Researcher: The starting design is a nanobody against YhbY, a ribosome assembly RNA-binding protein from an Acidobacteriota bacterium.

Target: MAVLTTKQRQFLKGLAHPLAPIVRVGKGGATASVIAETKKSLAAHELIKVRIDADDSSVRREIAEKLASEADAHLAATIGKIAILYREREEKPAIKLPSS

Nanobody: QVQLVESGGGLVQAGGSLRLSCAASGRLSNIKFMGWFRQAPGKEREFVAVVRIREGTTDYAHSVKGRFTISRDNAKNTVYLQMNSLKPEDTAVYYCAVLQTEEDGYTYFYWGQGTQVTVSS

Backbone model:
């Protein structure tokens, strides 16, 4: 999976602004059920916000990275307790990333 | 397939006002939001304002809050952006956007072609 450029991450961050979080990660972390929910949400929406309730920012980043990796998705940004995840659909992609 | 047609852009002096409109047509289904983004030269596209259709709520970028107002008319497929107290930093191409979930269960982003807003000092 190709690494997102800085331009692409900023584009996705802007695009995600009006979205509400639709996945929540509680104190149990990136459990199997949270990962399954994340995969389903990415398949439907390509770009999602995930709320991660952990108080420590490095713990939130670690959880976000694990969730992205397990869901085969990019971690576009973390902002406070929100992780922005992106995975292009193979069929009927909805988002065209800027080049470089 | 959705078509978005923007209008109302132009040149205006700082402190002035403009009203943008965006009409959506085509295969409209389960629209989640309609809104506006903008892109200044050399910058990435940024969020400006949104109306969330089911909830009826609105939201604004901090830089425009209190100056810009998004609204939707009774036709429900047209949104407006009233831009008051314009500043040179508001100069950008303004894009209408629609997010909808279609019958296949997938979510799609649709964009207009953009309308130029230029605010002179």

Numbering runs sequentially along each chain, without an antibody scheme. How does the nanobody sit?

Modeller: All structures and binding effects here are computed, not measured. The binder's Phe33, Phe47 and Val50 gather around target Pro18, whose backbone accepts a hydrogen bond from binder Arg52. Binder Phe37, Phe109 and Trp111 cover target Leu15 on the adjoining helix, and binder Glu44 rests against target Lys7 and Gln10. CDR3 also reaches the target's Ala44, His45 and the loop from Arg89 to Ile95.

Researcher: What does V50F/Y106F do? Val50 in CDR2 touches target Pro18, and Tyr106 in CDR3 lies against target Arg89.

Modeller: Predicted binding is weaker. Phe50 adds target His17 and Phe106 adds target Lys92, but binder Phe47 loses Pro18. Crowding near the proline may contribute, though neither change is isolated.

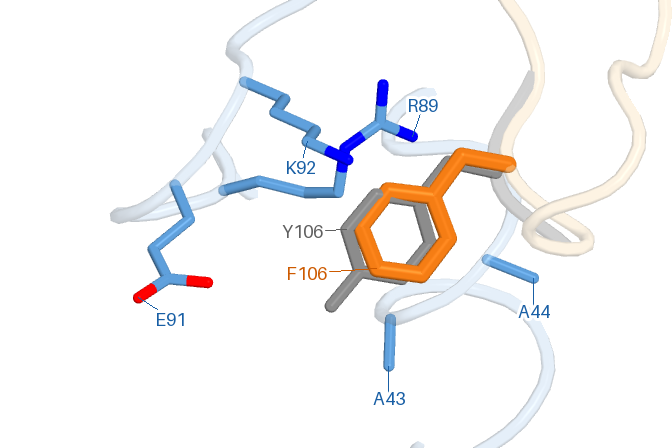
Y106F near target Arg89, Glu91 and Lys92, with the old side chain gray, the new one orange and target residues blue. Only one of the repeated predictions is pictured each time, with dashes for its possible hydrogen bonds; some don't hold up in repeat predictions, and the text doesn't count them.

Researcher: And Y106R alone, replacing that tyrosine against target Arg89?

Modeller: Computed binding goes up, making this the best design so far. Arg106 touches target Ala44 and Arg89 and forms a salt bridge with Glu91, which probably offsets the like charge of Arg89. Elsewhere, binder Glu44 gains a salt bridge to target Lys7 and contact with Pro98, while binder Asp104 loses its bridge to target Lys92.

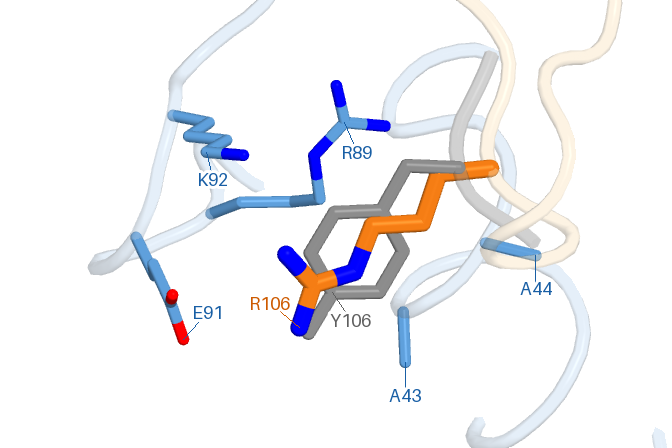
Y106R beside target Ala44, Arg89 and Glu91.

Researcher: Keeping Arg106, what about T107V? This CDR3 threonine hydrogen-bonds to target His45 through its side chain, and to Ala44 and Arg89 through its backbone.

Modeller: The change is computed to be unfavorable. Valine keeps the backbone bonds and still touches His45, but cannot hydrogen-bond to it. The side chains are similar in shape, so the missing hydroxyl is the likely cause.

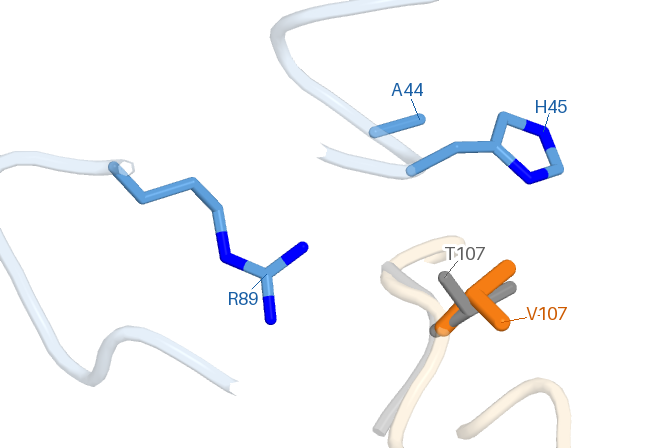
T107V with target Ala44, His45 and Arg89.

Researcher: Tyr108 in CDR3 leans on target Lys92. How does Y108E fare?

Modeller: Computed binding goes down. Glu108 forms a salt bridge with target Arg89 but leaves Lys92, while binder Arg106 loses target Ala44 and sits near the positive Lys92. The new charge pair apparently cannot repay those costs.

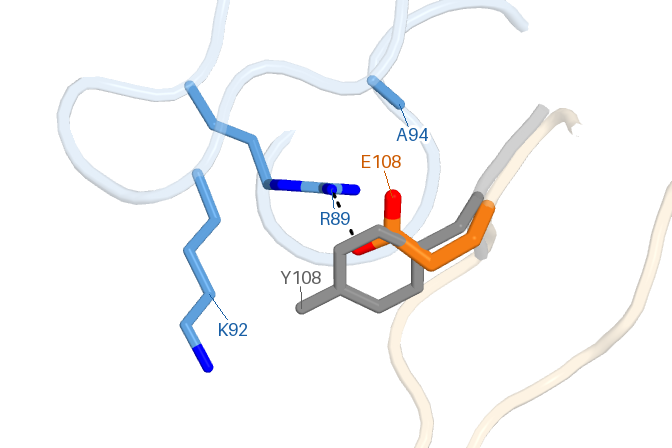
Y108E among target Arg89, Lys92 and Ala94.

Researcher: What about F33K in CDR1, where the phenylalanine lies against target Pro18?

Modeller: Predicted binding is far weaker. The nanobody cannot be placed reliably, so its new contacts are unknown. Aromatic faces pair well with proline rings, and a flexible, charged lysine is probably a poor substitute.

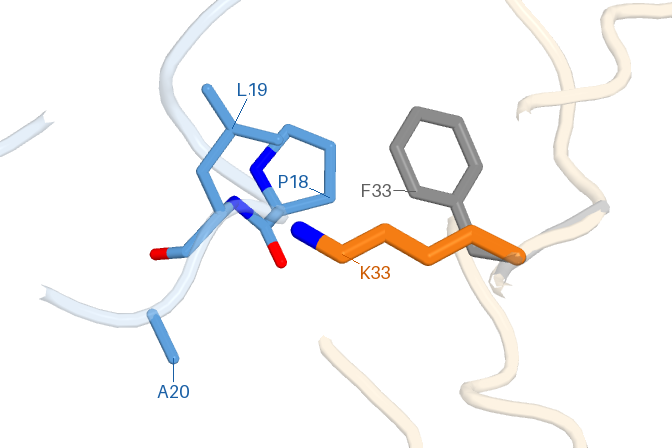
F33K laid onto the earlier design's pose, near target Pro18, Leu19 and Ala20.

Researcher: And Y108W, putting a larger ring where tyrosine meets target Lys92?

Modeller: That is computed to be unfavorable. Trp108 keeps Lys92 and adds target Ala94, while binder Glu44 loses target Pro98. These contacts do not clearly explain the decline.

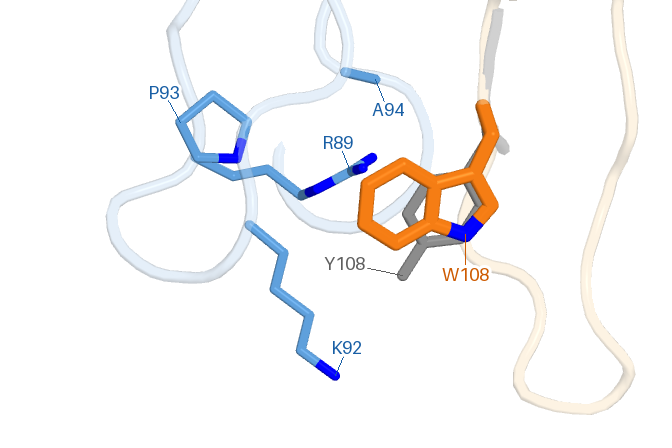
Y108W beside target Lys92, Pro93 and Ala94.

Researcher: F33G/V50T changes two binder residues that touch target Pro18. What happens?

Modeller: Computed binding goes down sharply, and no dependable pose emerges. Glycine removes the ring and threonine adds polarity, so together they plausibly dismantle the proline's nonpolar surroundings.

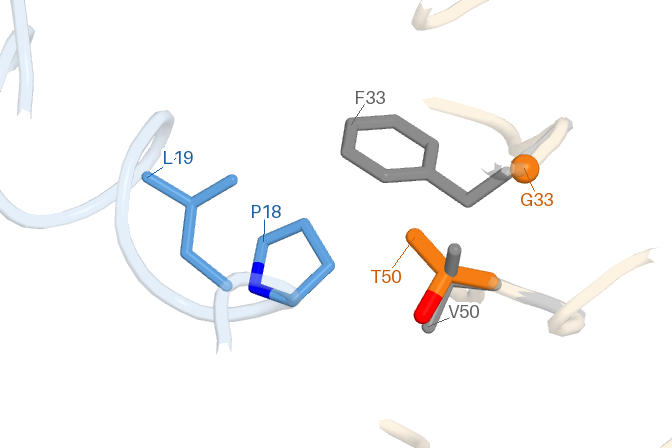
F33G/V50T laid onto the earlier design's pose, with target Pro18 and Leu19.

Researcher: What about Y108Q/F109W in CDR3? Tyr108 touches target Lys92, and Phe109 touches target Leu15 and Ile95.

Modeller: Predicted binding is stronger, and both changes join Arg106 in the best design so far. Gln108 meets target Ala94, while Trp109 retains Leu15 and Ile95. Binder Asp104 regains its salt bridge with target Lys92, and binder Arg106 adds a hydrogen bond to target Glu91's backbone. Tryptophan may cover the hydrophobic patch more fully, or glutamine may free Lys92; their contributions cannot be separated.

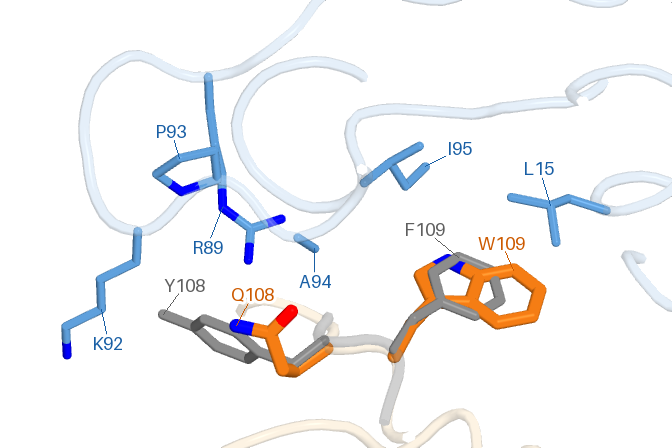
Y108Q/F109W with target Leu15, Lys92, Ala94 and Ile95.

Researcher: On that design, what does F33E/R52Y do? Phe33 contacts target Pro18, and Arg52 in CDR2 hydrogen-bonds to its backbone.

Modeller: The pair is computed to be strongly unfavorable, with no trustworthy pose to inspect. Replacing a ring with a charge beside the proline could be costly, but this says little about Tyr52 itself.

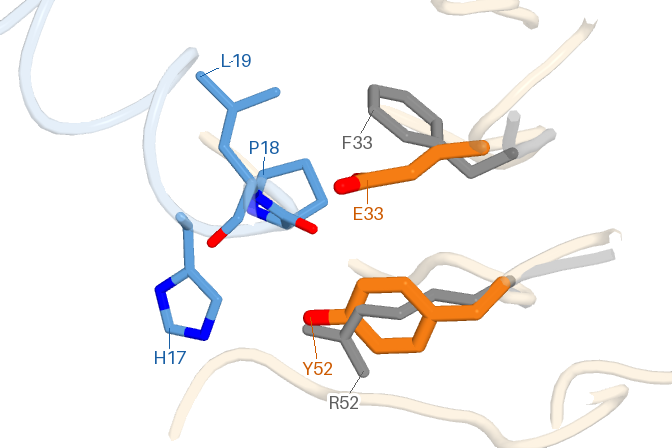
F33E/R52Y laid onto the earlier design's pose, near target His17, Pro18 and Leu19.

Researcher: What if R106Y restores the tyrosine? Arg106 currently touches target Ala44 and Arg89, and holds Glu91 by a salt bridge and a backbone hydrogen bond.

Modeller: Predicted binding is about the same, so Arg106 stays. Tyr106 touches target Ala44, Arg89 and Lys92 and now hydrogen-bonds to Glu91. Binder Arg52, Thr107 and Trp109 also gain contacts. In this setting, a neutral polar link to Glu91 may serve as well as a charged one.

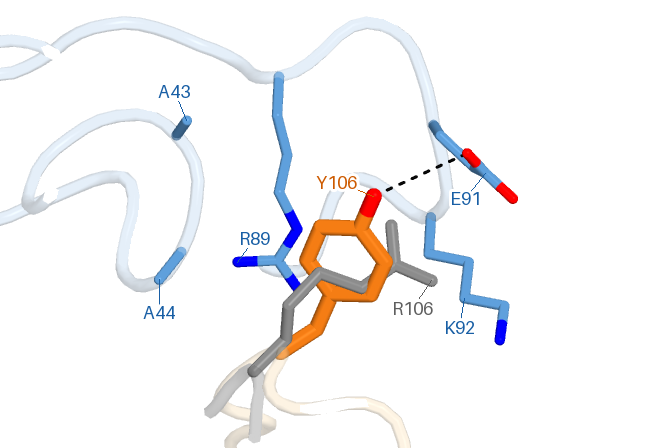
R106Y near target Ala44, Arg89, Glu91 and Lys92.

Researcher: And R106H/Q108V, replacing the arginine paired with target Glu91 and the glutamine against target Ala94?

Modeller: Computed binding goes down. Val108 keeps Ala94, and His106 keeps target Ala44 and Arg89, but the links to Glu91 disappear. That loss is a plausible cause, although valine may contribute.

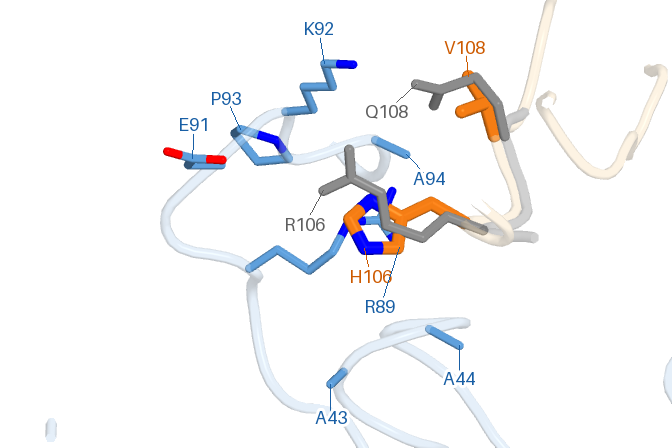
R106H/Q108V with target Ala44, Arg89, Glu91 and Ala94.

Researcher: How does R52Y fare alone, at the arginine that bonds to target Pro18's backbone?

Modeller: It is computed to be favorable and is carried into the best design so far. Tyr52 preserves the hydrogen bond and also lies against the proline, probably adding useful nonpolar contact. This points to Glu33 as the liability in F33E/R52Y.

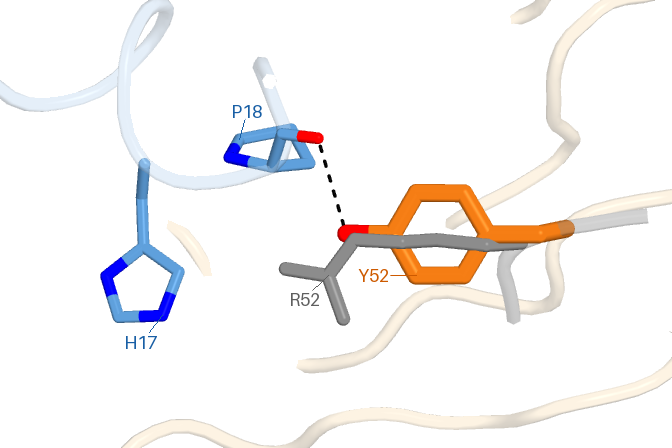
R52Y beside target His17 and Pro18.

Researcher: With Tyr52 in place, what does F33R do to the ring contact with target Pro18?

Modeller: Predicted binding is much weaker. Arg33 hydrogen-bonds to Pro18's backbone instead of covering the proline. Binder Tyr52 loses its own bond there, and binder Phe37 loses a contact it had acquired with Pro18. The new bond seems a poor trade for that arrangement.

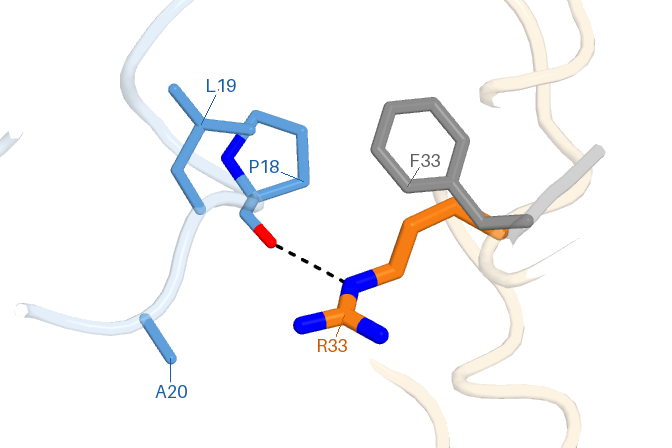
F33R near target Pro18, Leu19 and Ala20.

Researcher: What about V50Y/Q108Y? Val50 touches target Pro18, and Gln108 touches target Ala94.

Modeller: Computed binding goes down a long way. Tyr50 still meets Pro18, Tyr108 returns to target Lys92, and binder Arg106 loses its bond to target Glu91's backbone. Earlier designs accommodated Tyr108, so bulk at position 50 is a suspect, though unproven.

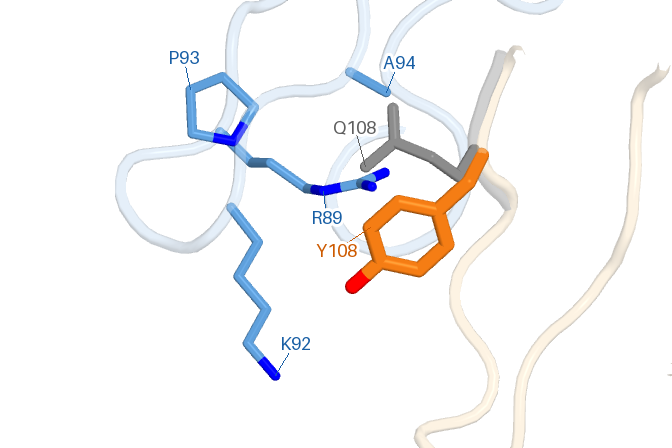
Q108Y among target Arg89, Lys92 and Ala94.

Researcher: And Y52R/D59W in CDR2? Tyr52 touches and hydrogen-bonds to target Pro18, while Asp59 hydrogen-bonds to target His17.

Modeller: Together they are computed to be highly unfavorable. Arg52 only grazes target Pro18 and Ala20, and Trp59 touches His17 without the hydrogen bond. Binder Phe37 and Phe47 both leave Pro18. Loosening around the proline probably outweighs the new hydrogen bonds from binder Gln108 to target Arg89 and Pro93.

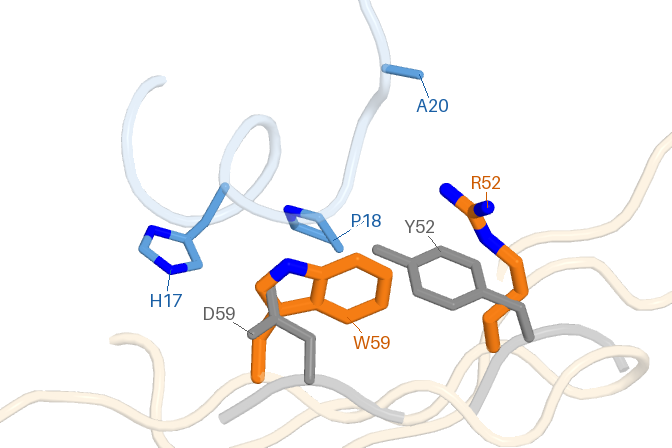
Y52R/D59W with target His17, Pro18 and Ala20.

Researcher: F33Y/V50W enlarges two side chains resting on target Pro18. What follows?

Modeller: Far weaker predicted binding. Both still touch Pro18, and Tyr33 adds target Leu19, but binder Phe37 loses the proline. Crowding would fit the other designs with a ring at position 50, although Tyr33's hydroxyl could also matter.

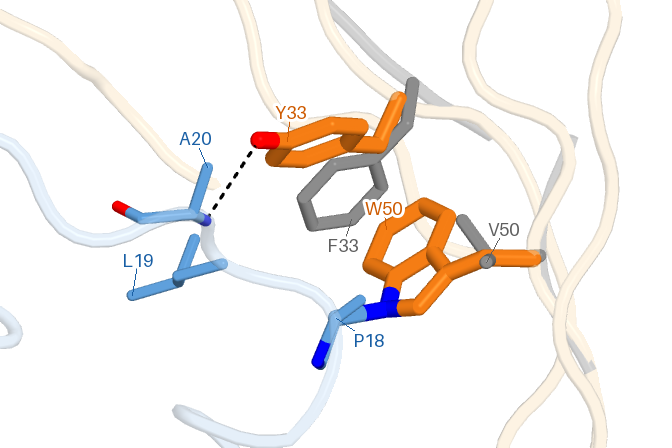
F33Y/V50W beside target Pro18, Leu19 and Ala20.

Researcher: And F33N, putting a neutral amide where the ring meets target Pro18?

Modeller: Computed binding goes down steeply. Asn33 scarcely reaches the proline, suggesting that losing the broad nonpolar face is costly even when no charge is introduced.

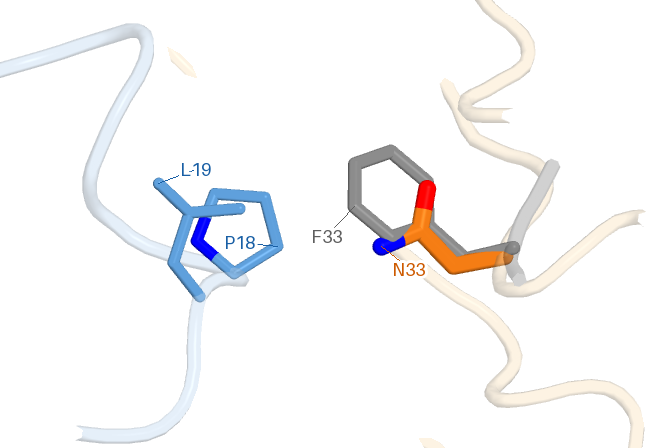
F33N near target Pro18 and Leu19.

Researcher: Which design is best overall?

Modeller: The one carrying R52Y/Y106R/Y108Q/F109W. Its predicted binding is far stronger than the starting design's, and its interface is modelled with confidence.

Final sequence: QVQLVESGGGLVQAGGSLRLSCAASGRLSNIKFMGWFRQAPGKEREFVAVVYIREGTTDYAHSVKGRFTISRDNAKNTVYLQMNSLKPEDTAVYYCAVLQTEEDGRTQWYWGQGTQVTVSS

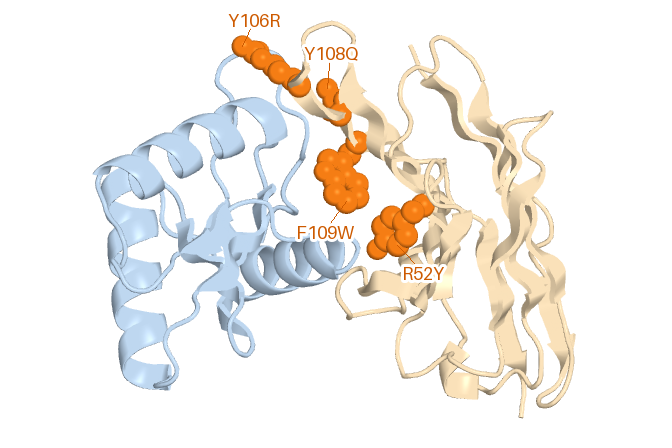
The whole final complex, with the target pale blue, the binder pale orange and the side chains changed by R52Y/Y106R/Y108Q/F109W as orange spheres.

Researcher: What does this target want from a binder?

Modeller: The predictions favor a snug, largely aromatic enclosure for target Pro18: binder Phe33, Phe37 and Phe47, a small Val50, and Tyr52 supplying both a ring and a hydrogen bond. Beside it, binder Asp59 bonds to target His17. Target Leu15 and Ile95 suit a large hydrophobic group such as binder Trp109, favored jointly with Gln108, and binder Trp111 helps cover Leu15.

On the polar side, they favor a hydroxyl at binder position 107 for target His45, and a side chain at 106 able to bond with target Glu91. The final model keeps Arg106's hydrogen bond to that backbone without the salt bridge, so charge pairing may be optional.

The predictions argue most strongly against charged or small residues at binder position 33. Every design with a ring at 50 also fares worse, though always with a second change, and neither glutamate nor tryptophan helps at 108. An extra contact is not enough for stronger predicted binding, especially when it displaces those around Pro18.